Designing a minibinder against a NifU C-terminal domain protein

How can a small protein cover exposed hydrophobic side chains when acids and bases lie all around them? Burying nonpolar surface is favorable, but taking water away from a charged group is costly unless a partner replaces it. This site on the NIF system FeS cluster assembly NifU C-terminal domain-containing protein poses that problem to a 65-residue minibinder.

Target sequence: MNAPASSRTSSHDARAQRLERIREVVDARVRPDLNADGGDVEVVGIDEDDIVQIRLLGACQGCVSSVHTTTMLVEKAVKAEVPEVRFLEAIP

Starting binder: SELERLYRKPEIVFILTMYHSAYLAKAEAAGNTAAAEEARRDLETLRYLMMNLEDKIEEEERRQQ

Backbone model:
């Protein structure tokens, strides 16, 4: 019986699963606070060094210190629930 | 190519180092010892990441020779 094929994952599948968990954390812990300030965030991907790429949207994207502060906030929130994430970077 | 992808990584690590250095300075100015210690650990991780990146680039350069 071949019942859980999904229990056997490749490195691509594991990365996709981590990315989905990261999106869930961002949706639950981060996006509401950003939306309250007129901003938003998109989780773009995660690379082989476990650095997550995000894109800051709306009110969050126009100021260097706002980008820095927001990026660090998201990183702390994500690492608290997905500890294999090392860092986040904001991309345009 | 793999080399082109790897060559972009030092810039990313440098930017992250700048972000975490600024976070450390703010934590120290605020007297937040826990945040400062966290930032120091993150900066050490970034230093090792840069060192490992240099090794990966050298290995890939050899593979493509």
């Amino acid at each position: 019986m071949n019942a859980p094929a999904s229990s056997r994952t490749s490195s691509h599948d594991a990365r996709a699963q981590r990315l989905e968990r990261i999106r869930e954390v961002v949706d639950a812990r981060v996006r509401p606070d950003l939306n309250a300030d007129g901003g938003d965030v998109e989780v773009v991907g995660i690379d082989e060094d476990d650095i997550v790429q995000i894109r800051l949207l709306g009110a969050c994207q126009g100021c260097v210190s706002s980008v820095h502060t927001t990026t660090m906030l998201v990183e702390k929130a994500v690492k608290a629930e997905v500890p294999e994430v090392r860092f986040l970077e904001a991309i345009p | 190519s793999e080399l082109e992808r790897l060559y972009r990584k030092p810039e990313i690590v440098f930017i992250l180092t700048m972000y975490h250095s600024a976070y450390l300075a703010k934590a120290e100015a605020a007297g937040n010892t826990a945040a400062a210690e966290e930032a120091r650990r993150d900066l050490e991780t970034l230093r090792y990441l840069m060192m490992n990146l240099e090794d990966k680039i050298e290995e890939e350069e050899r593979r493509q020779q």

The binder approaches with two helices. Its L16 and H20 in helix 1, and D42, T45 and L46 in helix 2, gather around F87 on a target strand. Binder R5, K9 and K56 face the target's acidic stretch of D47, E48 and D49, while binder Y19, Y23 and E38 meet a target helix. All structures and binding effects here come from computation, not measurement. Each mutant is built from and compared with the running best, initially the starting binder.

1. Mutant D42F; predicted target binding is greatly diminished. Binder D42 lies against target F87 and, although close to the like charge of E75, forms salt bridges with target K76 and K79. Phenylalanine cannot pair with these lysines and needs more room, which may explain why no reliable binding arrangement emerges.

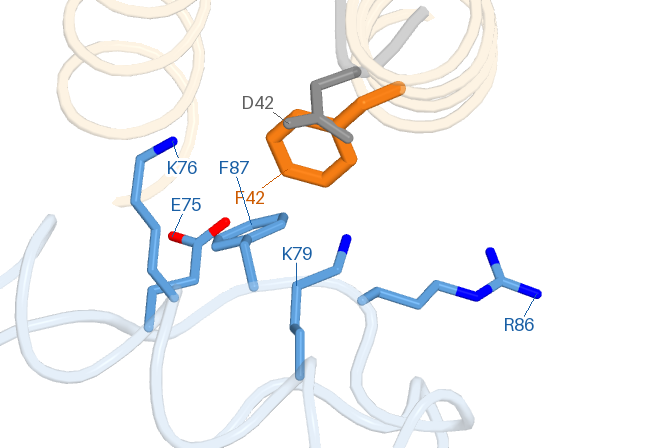
D42F near target E75, K76, K79 and F87, with the old side chain gray, the new one orange and target residues blue. Only one of the repeated predictions is pictured each time, with dashes for its possible hydrogen bonds; some don't hold up in repeat predictions, and the text doesn't count them.

2. Predicted binding with I12G worsens sharply. Binder I12, in helix 1, rests against target E89, and with glycine there the binder's placement becomes uncertain. Glycine removes the side chain and tends to loosen helices, and either effect could matter in this particular sequence.

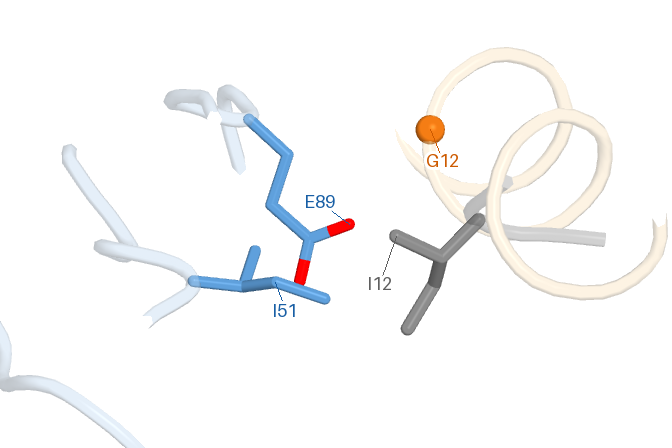
I12G beside target I51 and E89.

3. Modeling suggests that, upon K9I/Y19F/H20Y, the binder loses much of its affinity. In the running best, binder K9 pairs with the acidic stretch, Y19 contacts target H68 and T71, and H20 hydrogen-bonds to target E75. The mutant has no dependable pose, and the loss cannot be assigned to any one of these helix 1 changes.

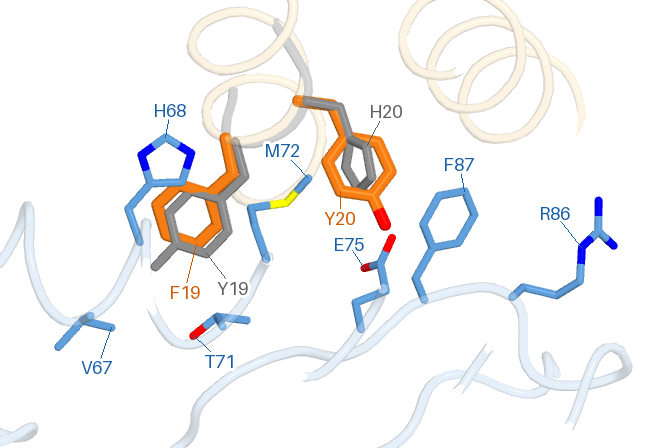
Y19F and H20Y laid onto the earlier pose, near target H68, T71, M72, E75 and F87.

4. Mutant D42W; computed target binding is severely diminished, and the binder cannot be placed with confidence. Like phenylalanine, tryptophan puts a bulky, uncharged ring where a carboxylate meets target K76 and K79. Together the two results suggest that this position suits a small acid better than an aromatic.

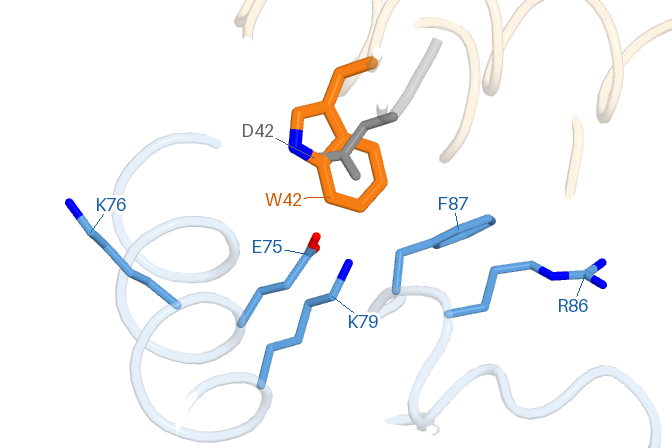
D42W among target E75, K76, K79, R86 and F87.

5. Predicted binding with K9E worsens. Binder K9 forms salt bridges with target D47, E48 and D49. Glutamate presumably turns that attraction into repulsion, although the mutant's pose is too uncertain to show it.

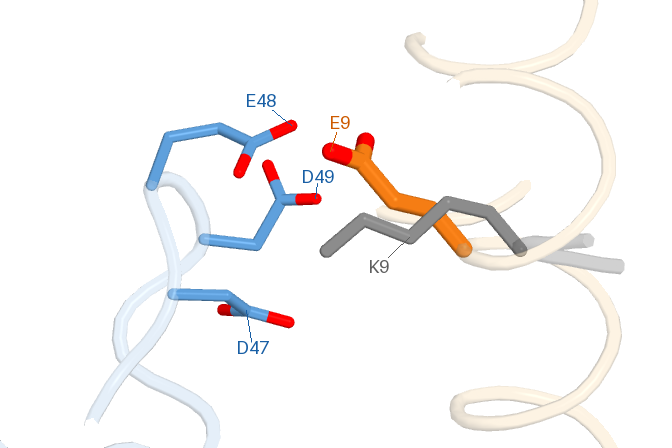
K9E laid onto the earlier pose, facing target D47, E48 and D49.

6. Modeling suggests that, upon L53V, the binder retains about the same affinity. Neither side chain makes lasting contact with the target from this helix 2 position. Binder L16 loses its contact with target I51 at little apparent cost, and the change is not carried forward.

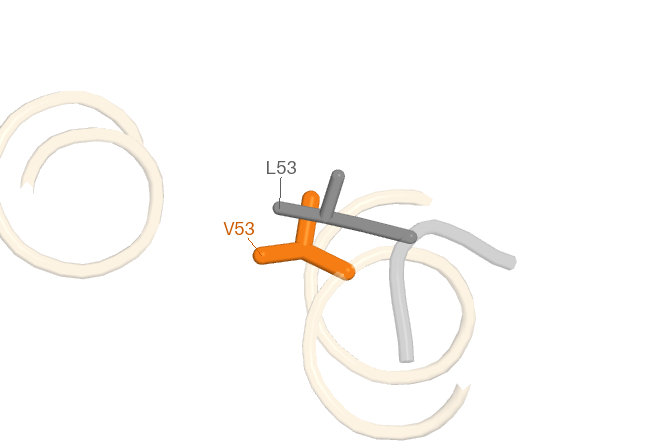
L53V, with no target residue close enough to be drawn.

7. Mutant L46H; predicted target binding is strongly diminished. Binder L46 presses against target F87, whereas the histidine mutant finds no convincing fit. A flat, polar imidazole is probably a poor substitute for leucine against this hydrophobic ring.

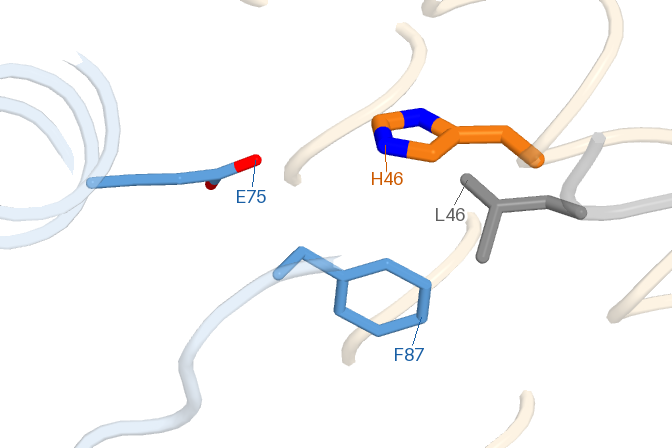
L46H near target E75 and F87.

8. Computed binding with H20Y worsens, and the pose becomes uncertain. Binder H20 does double duty, touching target M72 and F87 while hydrogen-bonding to E75. Tyrosine can also donate a hydrogen bond, but its hydroxyl lies farther from the backbone and may not suit the same geometry.

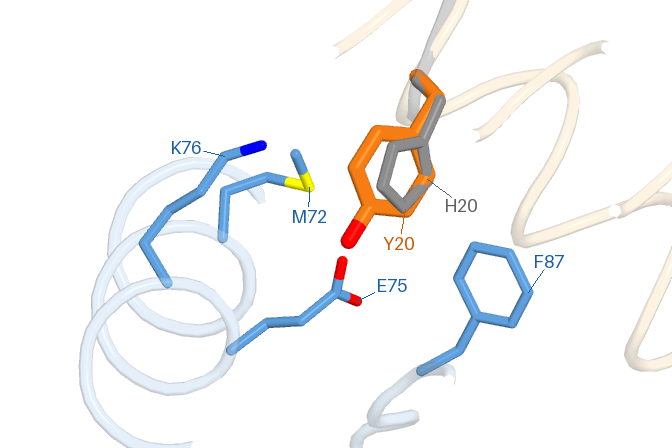
H20Y laid onto the earlier pose, with target M72, E75, K76 and F87.

9. Modeling suggests that, upon K9I/V13I/T45E, the binder loses a great deal of affinity. The changes remove the charge of binder K9, enlarge V13, which has no steady target contact, and put an acid where T45 meets target F87. The first and last are plausible causes, but there is no reliable pose and their effects cannot be separated.

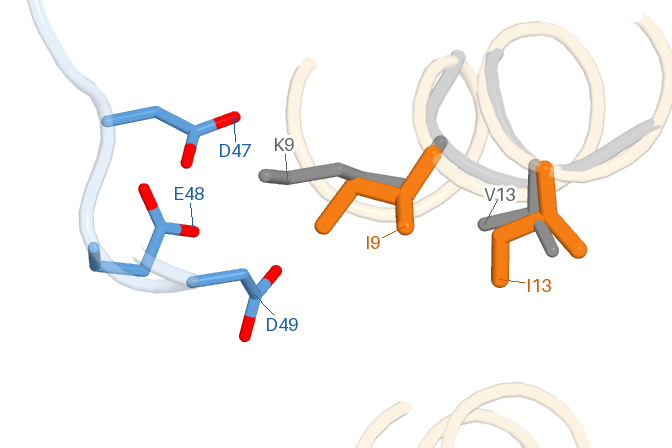
K9I and V13I laid onto the earlier pose, with target D47, E48 and D49.

10. Mutant L49I; predicted target binding is greatly enhanced. From helix 2, both leucine and isoleucine lean on target loop residue D49, but the pose shifts. Binder E38 and D42 gain salt bridges with target R86, while binder Y19 leaves target H68 and T71. Isoleucine branches closer to the backbone, and that shape may seat the helix more favorably. This mutant becomes the running best.

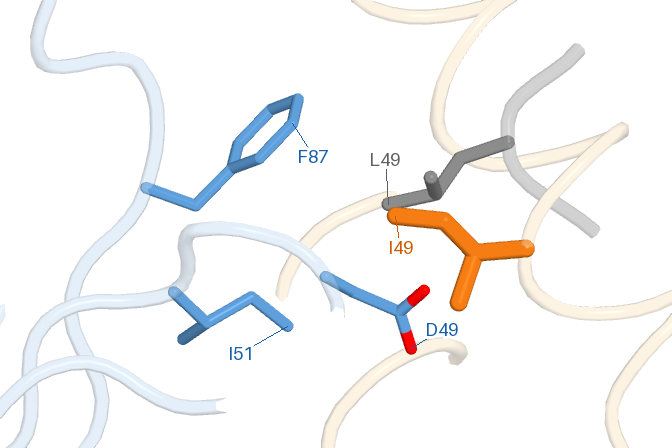
Binder L49I beside target D49, I51 and F87.

11. Predicted binding with Y48E worsens sharply. Neither residue at this helix 2 position contacts the target steadily. Elsewhere, binder E38 loses its salt bridge with target R86, while binder T45 and Y19 pick up contacts with target R86 and H68, respectively. These contacts do not readily explain so large a drop.

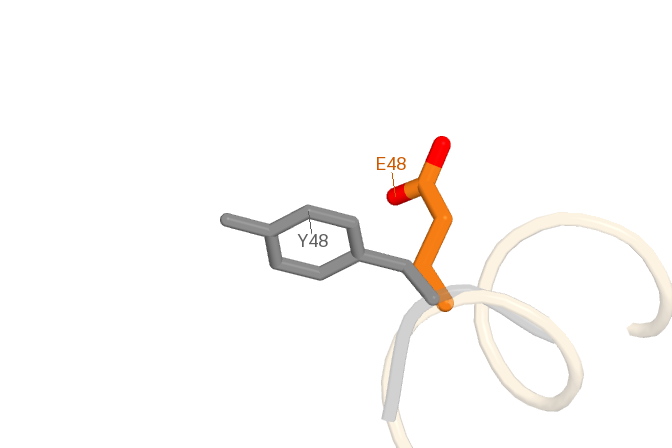
Binder Y48E, with no target residue near enough to be drawn.

12. Modeling suggests that, upon I49N, the binder loses much of its affinity. The pose is different: where binder I49 rests on target D49, asparagine only grazes target E89, A90 and I91. Taken with the leucine comparison, this suggests that both nonpolar character and shape matter here.

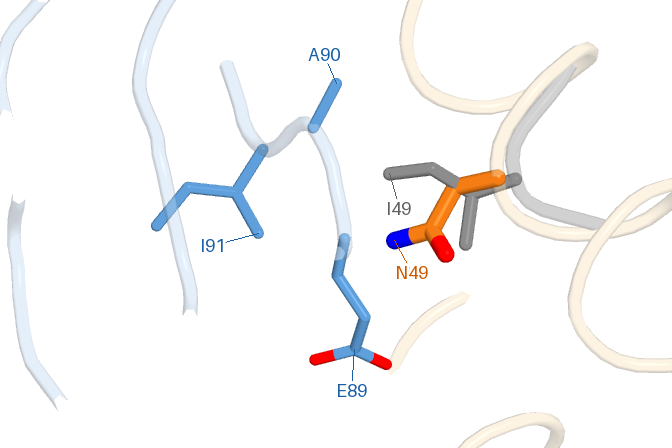
I49N near target E89, A90 and I91, with the old binder laid onto the new pose.

13. Mutant I12G/Y19E/L53V; computed target binding is greatly diminished. In the running best, binder I12 touches target E89, Y19 touches target M72, and L53 has no steady target partner. The mutant yields no trustworthy pose, so its contacts cannot tell us which change, or combination, is responsible.

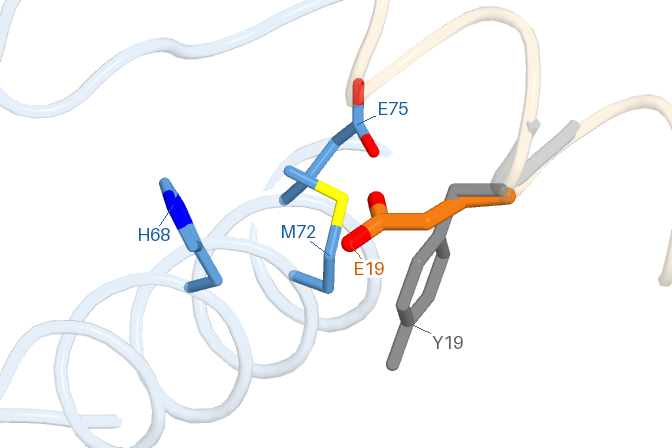
Y19E laid onto the earlier pose, near target H68, M72 and E75.

14. Predicted binding with Y19M/H20Y/I49L worsens greatly, leaving the placement unresolved. The changes replace binder Y19 against target M72, H20 against target E75 and F87, and I49 against target D49. Tyrosine at 20 and leucine at 49 are each the poorer choice in single comparisons, so both probably contribute. The effect of methionine is unknown.

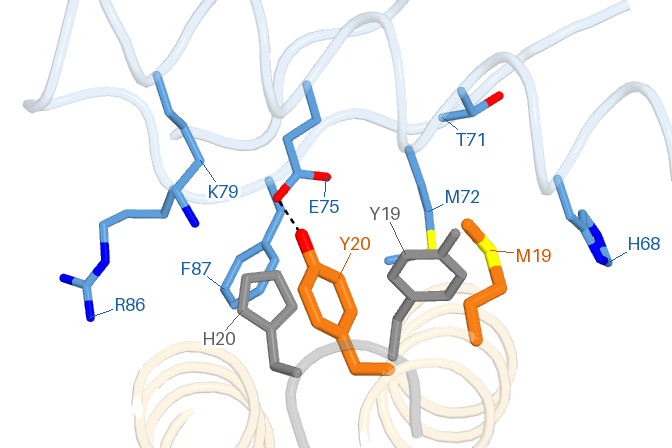
H20Y and Y19M with target H68, M72, E75 and F87.

15. Modeling suggests that, upon Y19H/D42G/L46E, the binder suffers a large loss of affinity and has no well-defined pose. Beforehand, binder Y19 meets target M72, D42 pairs with target R86, and both D42 and L46 touch target F87. Removing a salt bridge and setting a charge beside that ring are likely liabilities, though no change is isolated.

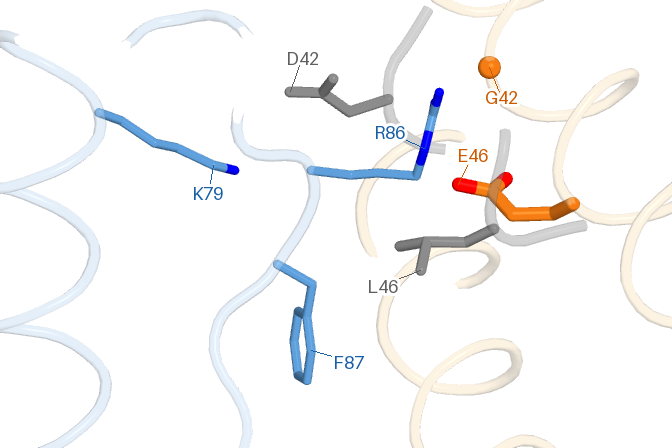
D42G and L46E near target K79, R86 and F87.

16. Mutant I12G/Y19E/Y48E; predicted target binding is enhanced. Binder E19 keeps the tyrosine's contact with target M72 and adds packing and a hydrogen bond with target H68, a natural partner for a carboxylate. Binder G12 scarcely reaches target E89, and binder E48 makes no steady contact. As the pose shifts, binder H20 and Y23 gain contact with target M72, Y23 also meets target K76, and the salt bridges to target R86 disappear. I12G and Y48E each fare far worse alone, and I12G/Y19E does so alongside L53V, so the gain belongs to the combination and the contacts only partly explain it. All three changes are kept.

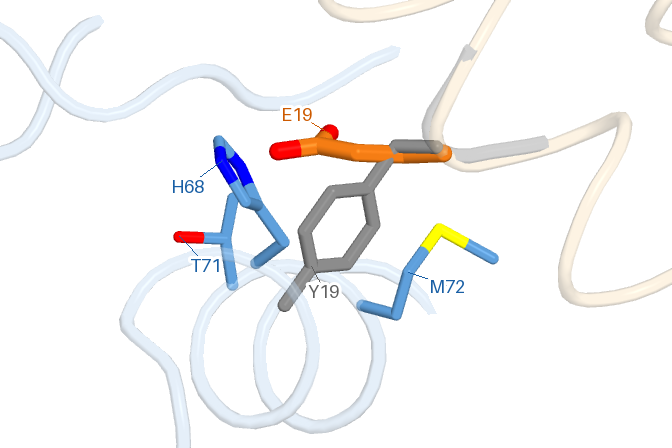
Y19E near target H68, T71 and M72, with the old binder laid onto the new pose.

The best design overall carries I12G/Y19E/Y48E/L49I. It has a confidently modeled interface and is predicted to bind far better than the start.

Final binder: SELERLYRKPEGVFILTMEHSAYLAKAEAAGNTAAAEEARRDLETLREIMMNLEDKIEEEERRQQ

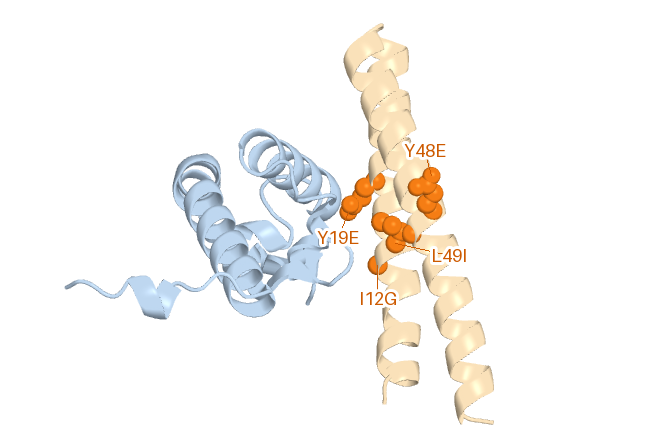
The whole final complex, with the target pale blue, the binder pale orange and side chains that differ from the start as orange spheres.

The predictions favor a binder that surrounds target F87 with mostly nonpolar, moderately sized side chains, here L16, T45, L46 and I49, with isoleucine preferred to leucine or asparagine at 49. Histidine suits binder position 20, where it both covers that ring and hydrogen-bonds to target E75. Around this center, the favored design matches charges: binder R5 and K9 face the acidic stretch, binder E38 pairs with target K76, and binder D42 pairs with target K76 and K79. Glutamate at binder position 19 can engage target H68, but is favored only as part of I12G/Y19E/Y48E alongside I49.

The predictions argue against aromatics at binder position 42, an acid at 9, tyrosine at 20, polar replacements at 46 or 49, and I12G or Y48E made alone.